Q: The target is AlkB homolog 7: MGWEWLLRARGSSGGRVSWGWGQGAIHGFRETEIAQWSEESREILQRVRDEAFPPGMSQLSLVHVLDLDKSGYIKPHIDSVKFCGCTIAGLSLLSSSVMRLVSEQNPEDWMDLLLPRRSLYILRGPARYEFTHEILKDEESFFDGQKIPRERRISVICRNLPILPAPT

The starting binder is a nanobody, numbered sequentially along its chain: QVQLQESGGGLVQAGGSLRLSCAASGSISSLKYVGWYRQAPGKEREQVAGIFLDGYTAYADSVKGRFTISRDNDTVYLQMNSLKPEDTAVYYCAAVERLFSSFTDEFDYWGQGTQVTVSS

Modelled complex:
Amino acid sequence: MGWEWLLRARGSSGGRVSWGWGQGAIHGFRETEIAQWSEESREILQRVRDEAFPPGMSQLSLVHVLDLDKSGYIKPHIDSVKFCGCTIAGLSLLSSSVMRLVSEQNPEDWMDLLLPRRSLYILRGPARYEFTHEILKDEESFFDGQKIPRERRISVICRNLPILPAPT
Amino acid sequence: QVQLQESGGGLVQAGGSLRLSCAASGSISSLKYVGWYRQAPGKEREQVAGIFLDGYTAYADSVKGRFTISRDNDTVYLQMNSLKPEDTAVYYCAAVERLFSSFTDEFDYWGQGTQVTVSS
């Protein structure tokens, strides 16, 4: 069964389509946030969650599904600390892409990650909080000097629950 | 556009209880998170409690065990028990329609606020 089935499961949440003129970090995409999944999709998601989250960690049941077209890209960003906890686990589907992490404190401290299709990535610690991450647009999409062409990419992102911020 | 309206504030003696309501115009089911915030005179606004669409709740340490956030179809509630004078503040509800598509911590909607006063 292909990972595309995961995205076409009978989730009940409405999807949103956004086109590339926006002020946000994500361009050329469709997205939805789904809590209810078919039995088959839940089994696959449970494997992701078992790999990424220790037993007893409270997790968000809402799963972010992001469908990025071949002209789409994601600008450098750090995910919300208000709504997302310390661990982000993303299943990267359909095509290979390059994720770039750049330290906010020291921009010369950066790295590129190749994300093959059907790969799982996990962001924790400094990678979660101190580095921006992005998906390179096609013109910039190289890994170790090799062109990694941008194609349609689907990511399925599980997150744990945030801790309420301390009083200021 | 969604508009949030708080109600249920008022004057209560220490040890008493109040129940705040946050009603949304339009469909509250489109809101993925609703939070309660409070601001006392001369202090910064602070988060009190929050509830996610899936029913998970979170509380500030200062209110844990005394306050309970809940929701039904159209309304989010904050049950405040064992109130103390330091709970005196204007209480606001705030909400977002999407958790993950914005990279800022800004809320999409804020209510106008309701005053809670706890006398000693």

A: All structures and binding outcomes here are computed predictions, not laboratory measurements.

Q: After changing binder arginine 98 to tyrosine, how does binding compare with the start?

A: Arg98, in CDR3, rests against target Glu33. The mutant is predicted to bind comparably, so the starting design remains the incumbent. Tyrosine touches target Glu31 as well as Glu33, but the wider contact brings no evident benefit.

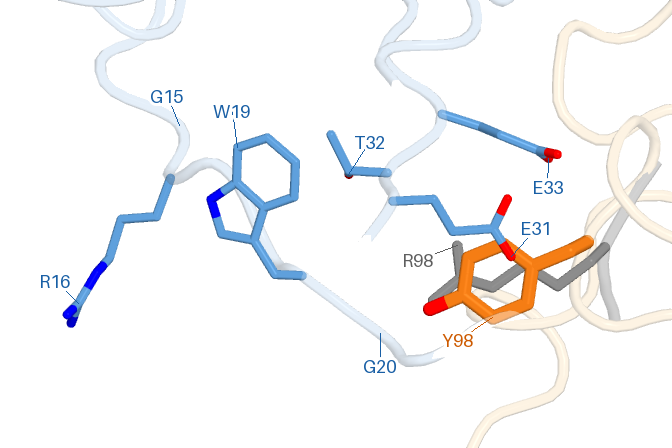
Arginine 98 to tyrosine near target Glu31 and Glu33, with the old side chain gray, the new one orange and target residues blue. The close-ups each come from a single predicted structure, whose polar contacts are dashed; the discussion ignores those that don't recur across predictions.

Q: Does changing phenylalanine 52 to aspartate and serine 101 to leucine favour or disfavour binding?

A: Phe52, in CDR2, lies against target Leu60, Leu161 and Pro162; Ser101, in CDR3, hydrogen-bonds to target Glu31. The pair disfavours predicted binding and is dropped. Asp52 keeps only Leu60, while Leu101 lies along target Glu31 to Glu33 and makes a backbone hydrogen bond to Glu33. Putting a charge on a hydrophobic patch may be costly, though neither change is isolated.

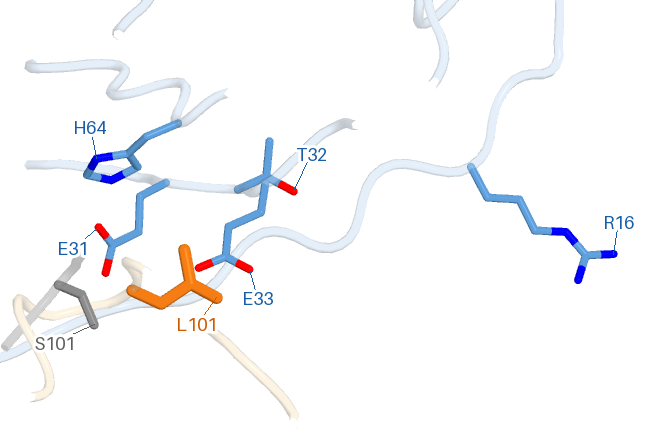
Serine 101 to leucine, with target Glu31, Thr32 and Glu33.

Q: Is complex formation favoured or disfavoured by leucine 99 to glycine with serine 102 to aspartate?

A: In CDR3, Leu99 touches target Leu62 and Phe83, and its backbone bonds to Glu33; Ser102 has no steady partner. Formation is predicted to be disfavoured, so the incumbent stays. Both new residues only graze the target, the binder shifts, and its Phe100 loses contact with target Leu60. Glycine may loosen the loop, although the aspartate could also contribute.

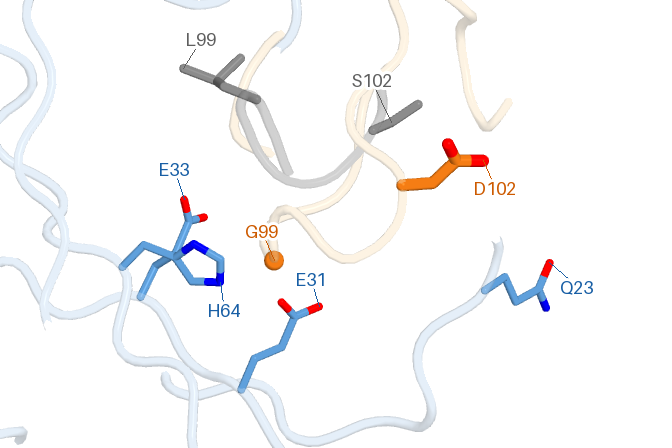
Leucine 99 to glycine and serine 102 to aspartate near target Gln23, Glu31 and Glu33, with the old binder overlaid on the new pose.

Q: What is the expected outcome of tyrosine 56 to aspartate?

A: Tyr56, in CDR2, leans on target Leu161. Predicted binding improves, and this mutant becomes the incumbent. Asp56 still touches Leu161 and adds hydrogen bonds to the backbone and side chain of target Ser61 as the binder shifts. A short carboxylate seems well placed to accept those bonds.

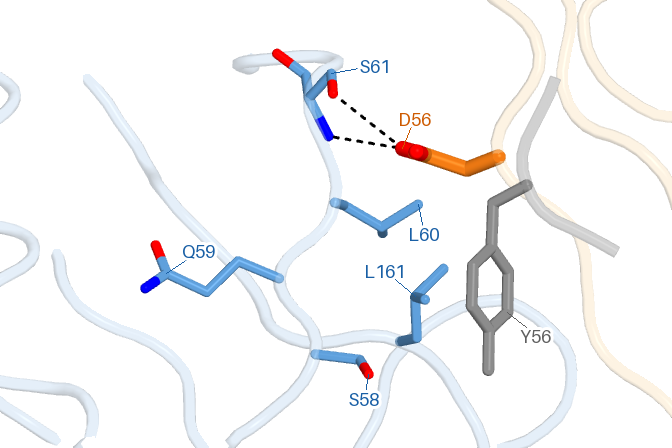
Tyrosine 56 to aspartate, with target Ser61 and Leu161.

Q: Is phenylalanine 103 to tyrosine a gain or a loss?

A: Phe103, in CDR3, contacts target Ala25, Ile26, His77 and Asp79. The prediction is a wash, so phenylalanine stays. Tyrosine meets the same residues, suggesting that its hydroxyl fits but adds little.

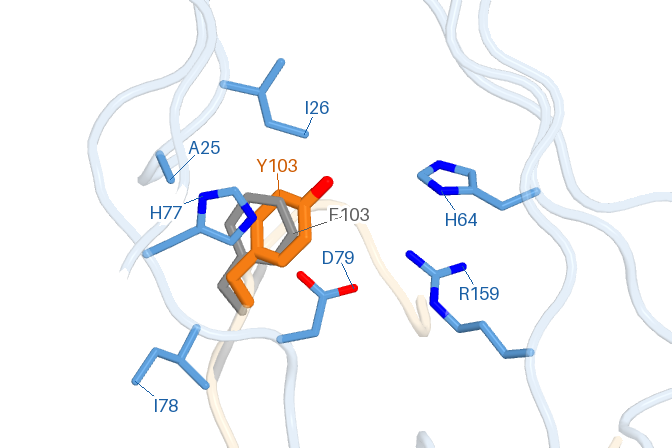
Phenylalanine 103 to tyrosine, with target Ala25, Ile26, His77 and Asp79.

Q: Following tyrosine 59 to threonine, how does the binder compare with the incumbent?

A: Tyr59, in CDR2, only brushes target Leu164. The mutant is predicted to bind better and takes over. Thr59 is just as peripheral. Elsewhere, binder Phe52 gains contact with target Phe83 while some polar interactions disappear, so the contacts offer no clear explanation.

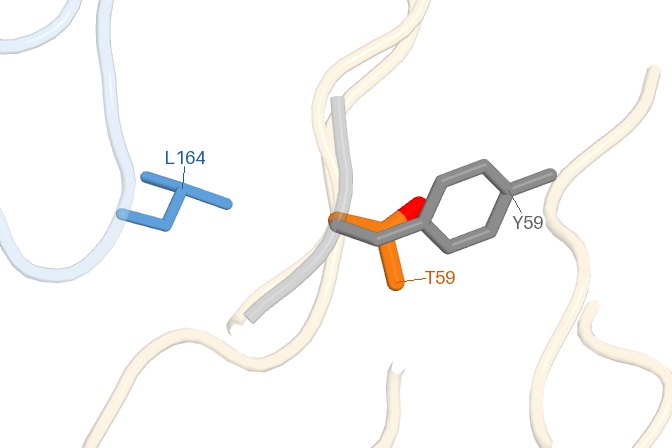
Tyrosine 59 to threonine, with target Leu164.

Q: Does phenylalanine 103 to methionine with phenylalanine 107 to arginine favour or disfavour binding?

A: Phe103 sits against target Ala25, Ile26 and His77, and Phe107, also in CDR3, against target Lys82 and Phe83. The pair strongly disfavours predicted binding and is discarded. The binder shifts, Met103 meets target Gln23, and Arg107 finds no steady partner. Replacing an aromatic ring with a positive charge near Lys82 is a plausible cause, but the changes are not separated.

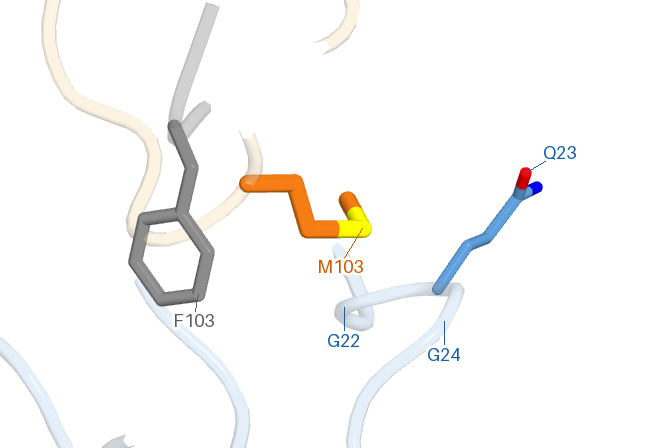
Phenylalanine 103 to methionine near target Gly22, Gln23 and Gly24, with the old binder overlaid on the new pose.

Q: Is complex formation favoured or disfavoured by phenylalanine 103 to isoleucine?

A: The ring again starts against target Ala25, Ile26 and His77. Predicted formation is essentially unaffected, and the incumbent stands. Isoleucine keeps only Ala25, which suggests that the ring's other contacts are dispensable.

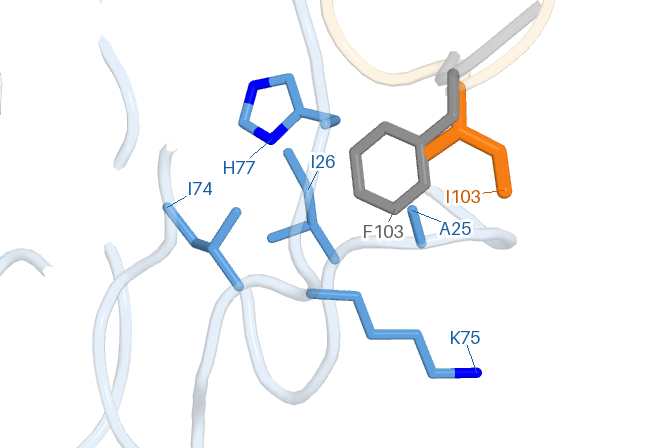
Phenylalanine 103 to isoleucine, with target Ala25, Ile26 and His77.

Q: What is expected from returning aspartate 56 to tyrosine?

A: Asp56 touches target Leu60 and Leu161 and hydrogen-bonds to Ser61. Binding is expected to be greatly impaired, so aspartate stays. Tyrosine retains only Leu161, and the binder moves, its Phe52 losing target Leu62 and Phe83. This supports the idea that aspartate's bonds to Ser61 help seat CDR2.

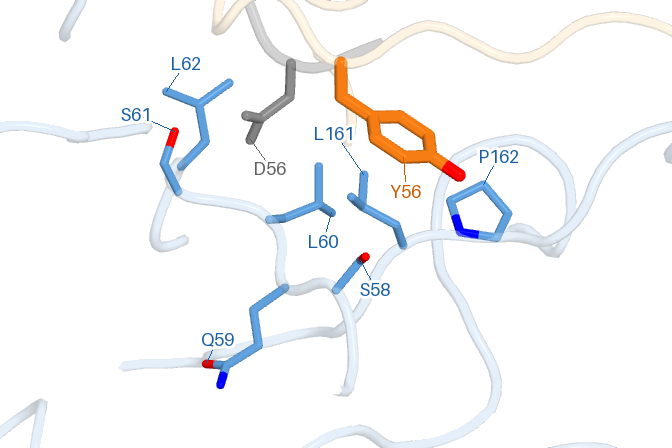
Aspartate 56 to tyrosine, with target Leu60, Ser61 and Leu161.

Q: Is phenylalanine 52 to isoleucine a gain or a loss?

A: Phe52 nestles among target Leu60, Leu62, Phe83, Leu161 and Pro162. The prediction is a large loss, and the change is rejected. Isoleucine reaches only Leu60 and Leu161, and the binder shifts. Being hydrophobic is apparently not enough here: the broad ring spans a patch that a smaller, branched side chain cannot.

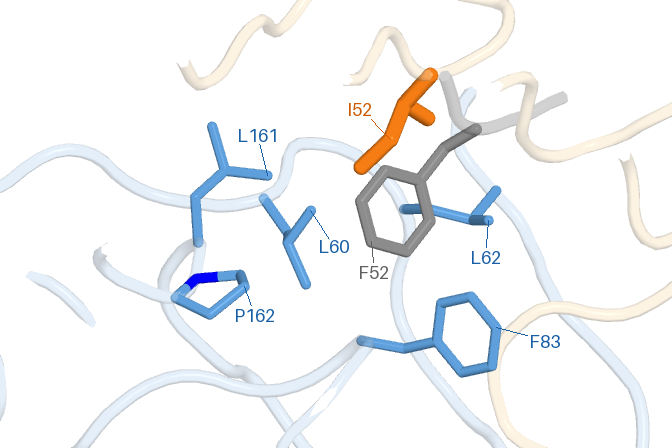
Phenylalanine 52 to isoleucine, with target Leu60, Leu62, Phe83, Leu161 and Pro162.

Q: After valine 96 to tyrosine and phenylalanine 103 to leucine, how does binding compare?

A: Val96, in CDR3, touches target Phe83, and Phe103 touches target Ala25, Ile26 and His77. The mutant is predicted to bind worse than the incumbent and is set aside. Tyr96 reaches target Lys82 and Phe83, but binder Phe107 loses Phe83, and Leu103 makes no lasting contact. Since isoleucine is tolerated at 103, crowding by tyrosine is a reasonable suspicion, though leucine may share the blame.

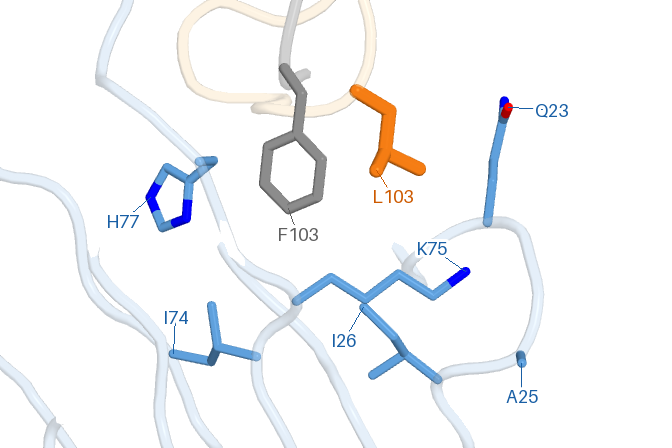
Phenylalanine 103 to leucine, with target Ala25, Ile26 and His77.

Q: Does lysine 32 to glutamine with threonine 57 to proline favour or disfavour binding?

A: Lys32, in CDR1, forms a salt bridge with target Glu33; Thr57, in CDR2, skims target Leu161. Predicted binding is strongly disfavoured, so neither is kept. Gln32 hardly reaches Glu33, and Pro57 remains marginal, while binder Phe52 loses target Leu62 and binder Asp56 loses target Leu60. The missing charge pair, proline's constraint on the backbone, or both could be responsible.

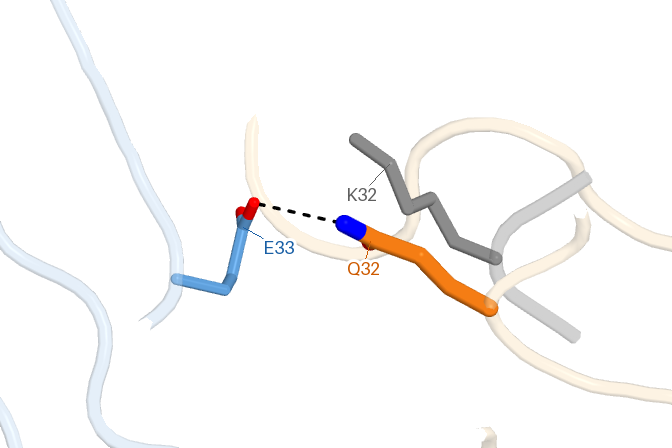
Lysine 32 to glutamine, with target Glu33.

Q: Is complex formation favoured or disfavoured by aspartate 54 to alanine with alanine 58 to valine?

A: In CDR2, Asp54 rests on target Leu62 and Ala58 on target Leu164. Formation is predicted to be favoured, making this the incumbent. Ala54 keeps Leu62, and Val58 reaches target Pro162 as well as Leu164. Removing a charge beside leucine and enlarging a nonpolar side chain both plausibly suit this hydrophobic surface, but neither can take sole credit.

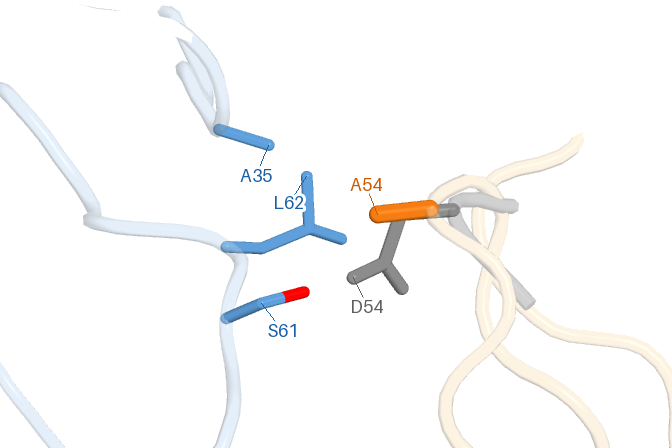
Aspartate 54 to alanine, with target Ala35, Ser61 and Leu62.

Q: What is the expected outcome of phenylalanine 100 to leucine?

A: Phe100, in CDR3, contacts target Glu33, Leu60, His64 and Arg159. Binding is expected to be impaired, so phenylalanine remains. Leucine holds His64 and Arg159 but loses the others, probably because it lacks the ring's reach and flat face.

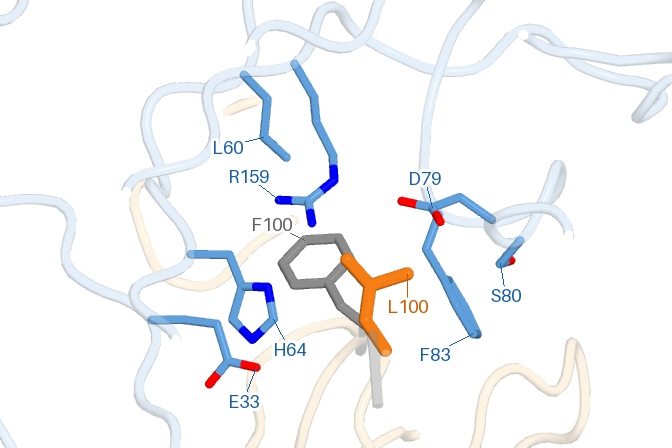
Phenylalanine 100 to leucine, with target Glu33, Leu60, His64 and Arg159.

Q: Is serine 101 to lysine a gain or a loss?

A: Ser101 touches target Phe29 and hydrogen-bonds to Glu31. The change is predicted to be neither, and serine stays. Lysine only grazes target Gln23 and Glu31, forming no steady salt bridge. Binder Leu99 regains a backbone bond to target Glu33, which may offset serine's lost contacts.

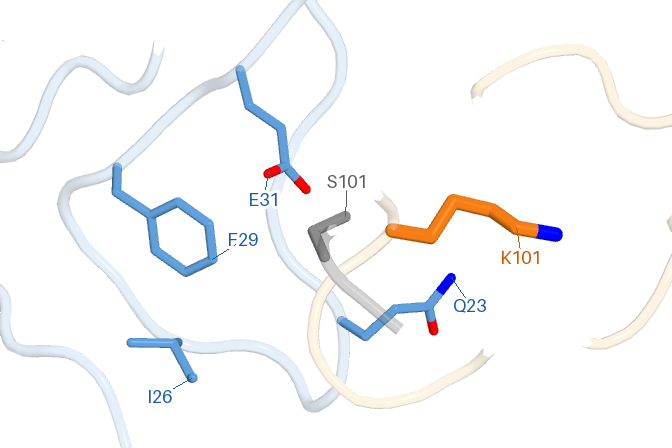
Serine 101 to lysine, with target Gln23, Phe29 and Glu31.

Q: Following serine 101 to glutamate, how does the binder compare with the incumbent?

A: Serine has the same target partners, Phe29 and Glu31. This mutant is predicted to bind worse and is not kept. Glu101 puts a negative charge close to target Glu31. Because lysine gives up serine's hydrogen bond without an evident penalty, repulsion is the likelier reason.

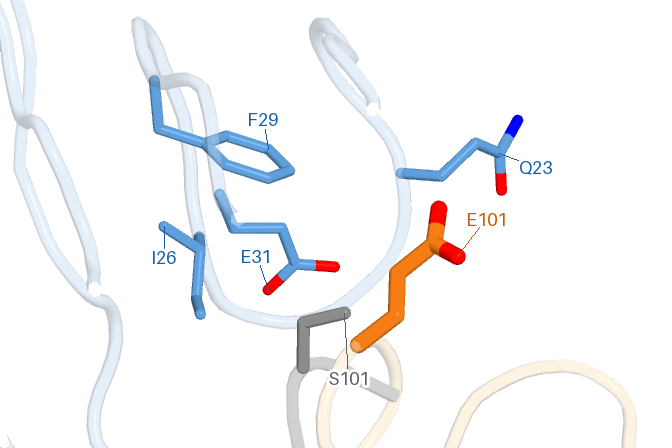
Serine 101 to glutamate, with target Phe29 and Glu31.

Q: Does returning threonine 59 to tyrosine favour or disfavour binding?

A: Thr59 makes only glancing contact with target Leu164. In the prediction the change does neither, so threonine stays. Tyrosine is equally marginal. Threonine's earlier advantage may depend on its surroundings, since binder positions 54 and 58 now differ, but the contacts do not settle this.

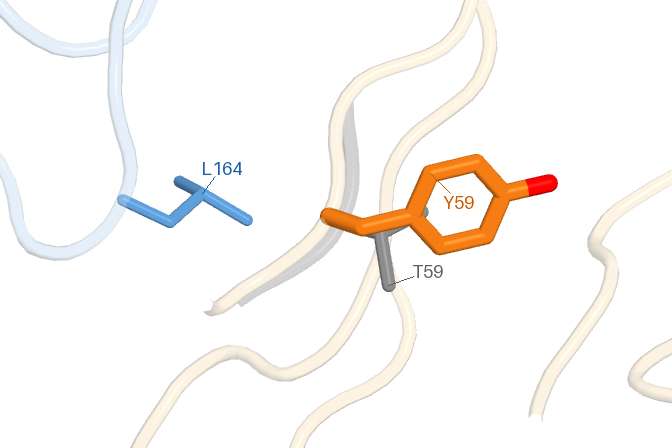
Threonine 59 to tyrosine, with target Leu164.

Q: Is complex formation favoured or disfavoured by aspartate 105 to tyrosine?

A: Asp105, in CDR3, hydrogen-bonds to target Ser80 and lies against Lys82, bonding to it through the backbone. Predicted formation is about the same, and the incumbent holds. Tyrosine keeps that backbone bond, rests on Ser80 and bonds to the backbone of target Ile78, apparently an even trade.

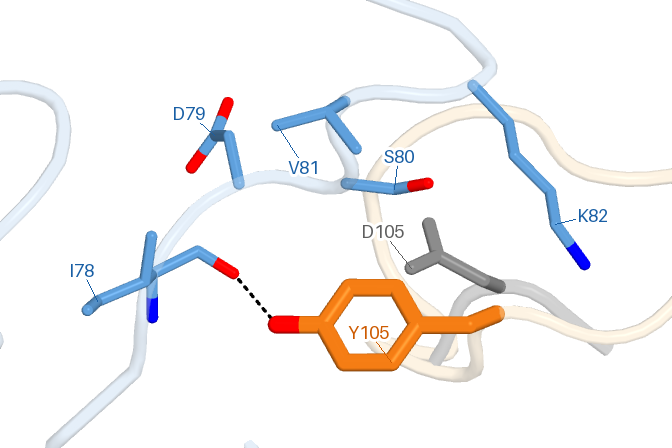
Aspartate 105 to tyrosine, with target Ile78, Ser80 and Lys82.

Q: Which design is best overall?

A: It carries aspartate 54 to alanine, tyrosine 56 to aspartate, alanine 58 to valine and tyrosine 59 to threonine, all in CDR2. It is predicted to bind far better than the start, with a confidently modelled interface.

Its sequence is: QVQLQESGGGLVQAGGSLRLSCAASGSISSLKYVGWYRQAPGKEREQVAGIFLAGDTVTADSVKGRFTISRDNDTVYLQMNSLKPEDTAVYYCAAVERLFSSFTDEFDYWGQGTQVTVSS

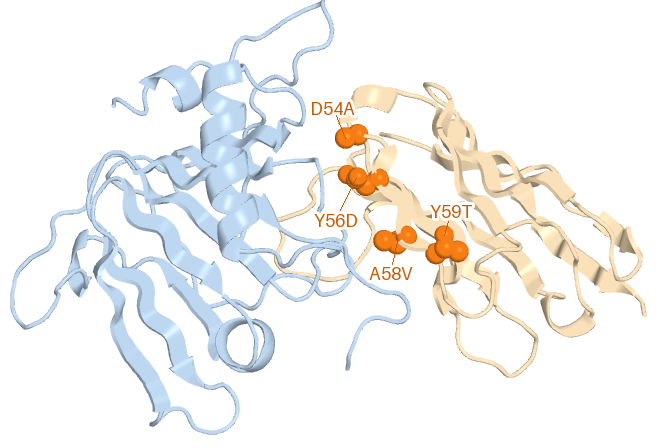
The final complex, with the target pale blue, the binder pale orange and side chains that differ from the start as orange spheres.

Q: What does this target want from a binder?

A: The predictions favour broad aromatic rings at binder positions 52 and 100. Phe52 covers target Leu60, Phe83, Leu161 and Pro162, while Phe100 spans target Glu33, Leu60, His64 and Arg159. They also favour aspartate at 56, hydrogen-bonded to target Ser61, and the small nonpolar pair Ala54 and Val58 against target Leu62 and Leu164.

Binder Lys32, paired with target Glu33, and binder Val96, Leu99 and Phe107, gathered around target Phe83, seem worth preserving, although that evidence comes from combined changes. There is more freedom elsewhere in the binder: 103 accepts tyrosine or isoleucine, 105 accepts tyrosine, 101 accepts lysine, and threonine at 59 helps in only one setting.

The predictions argue against smaller aliphatic side chains at 52 or 100, tyrosine at 56, and a negative charge at 101 beside target Glu31.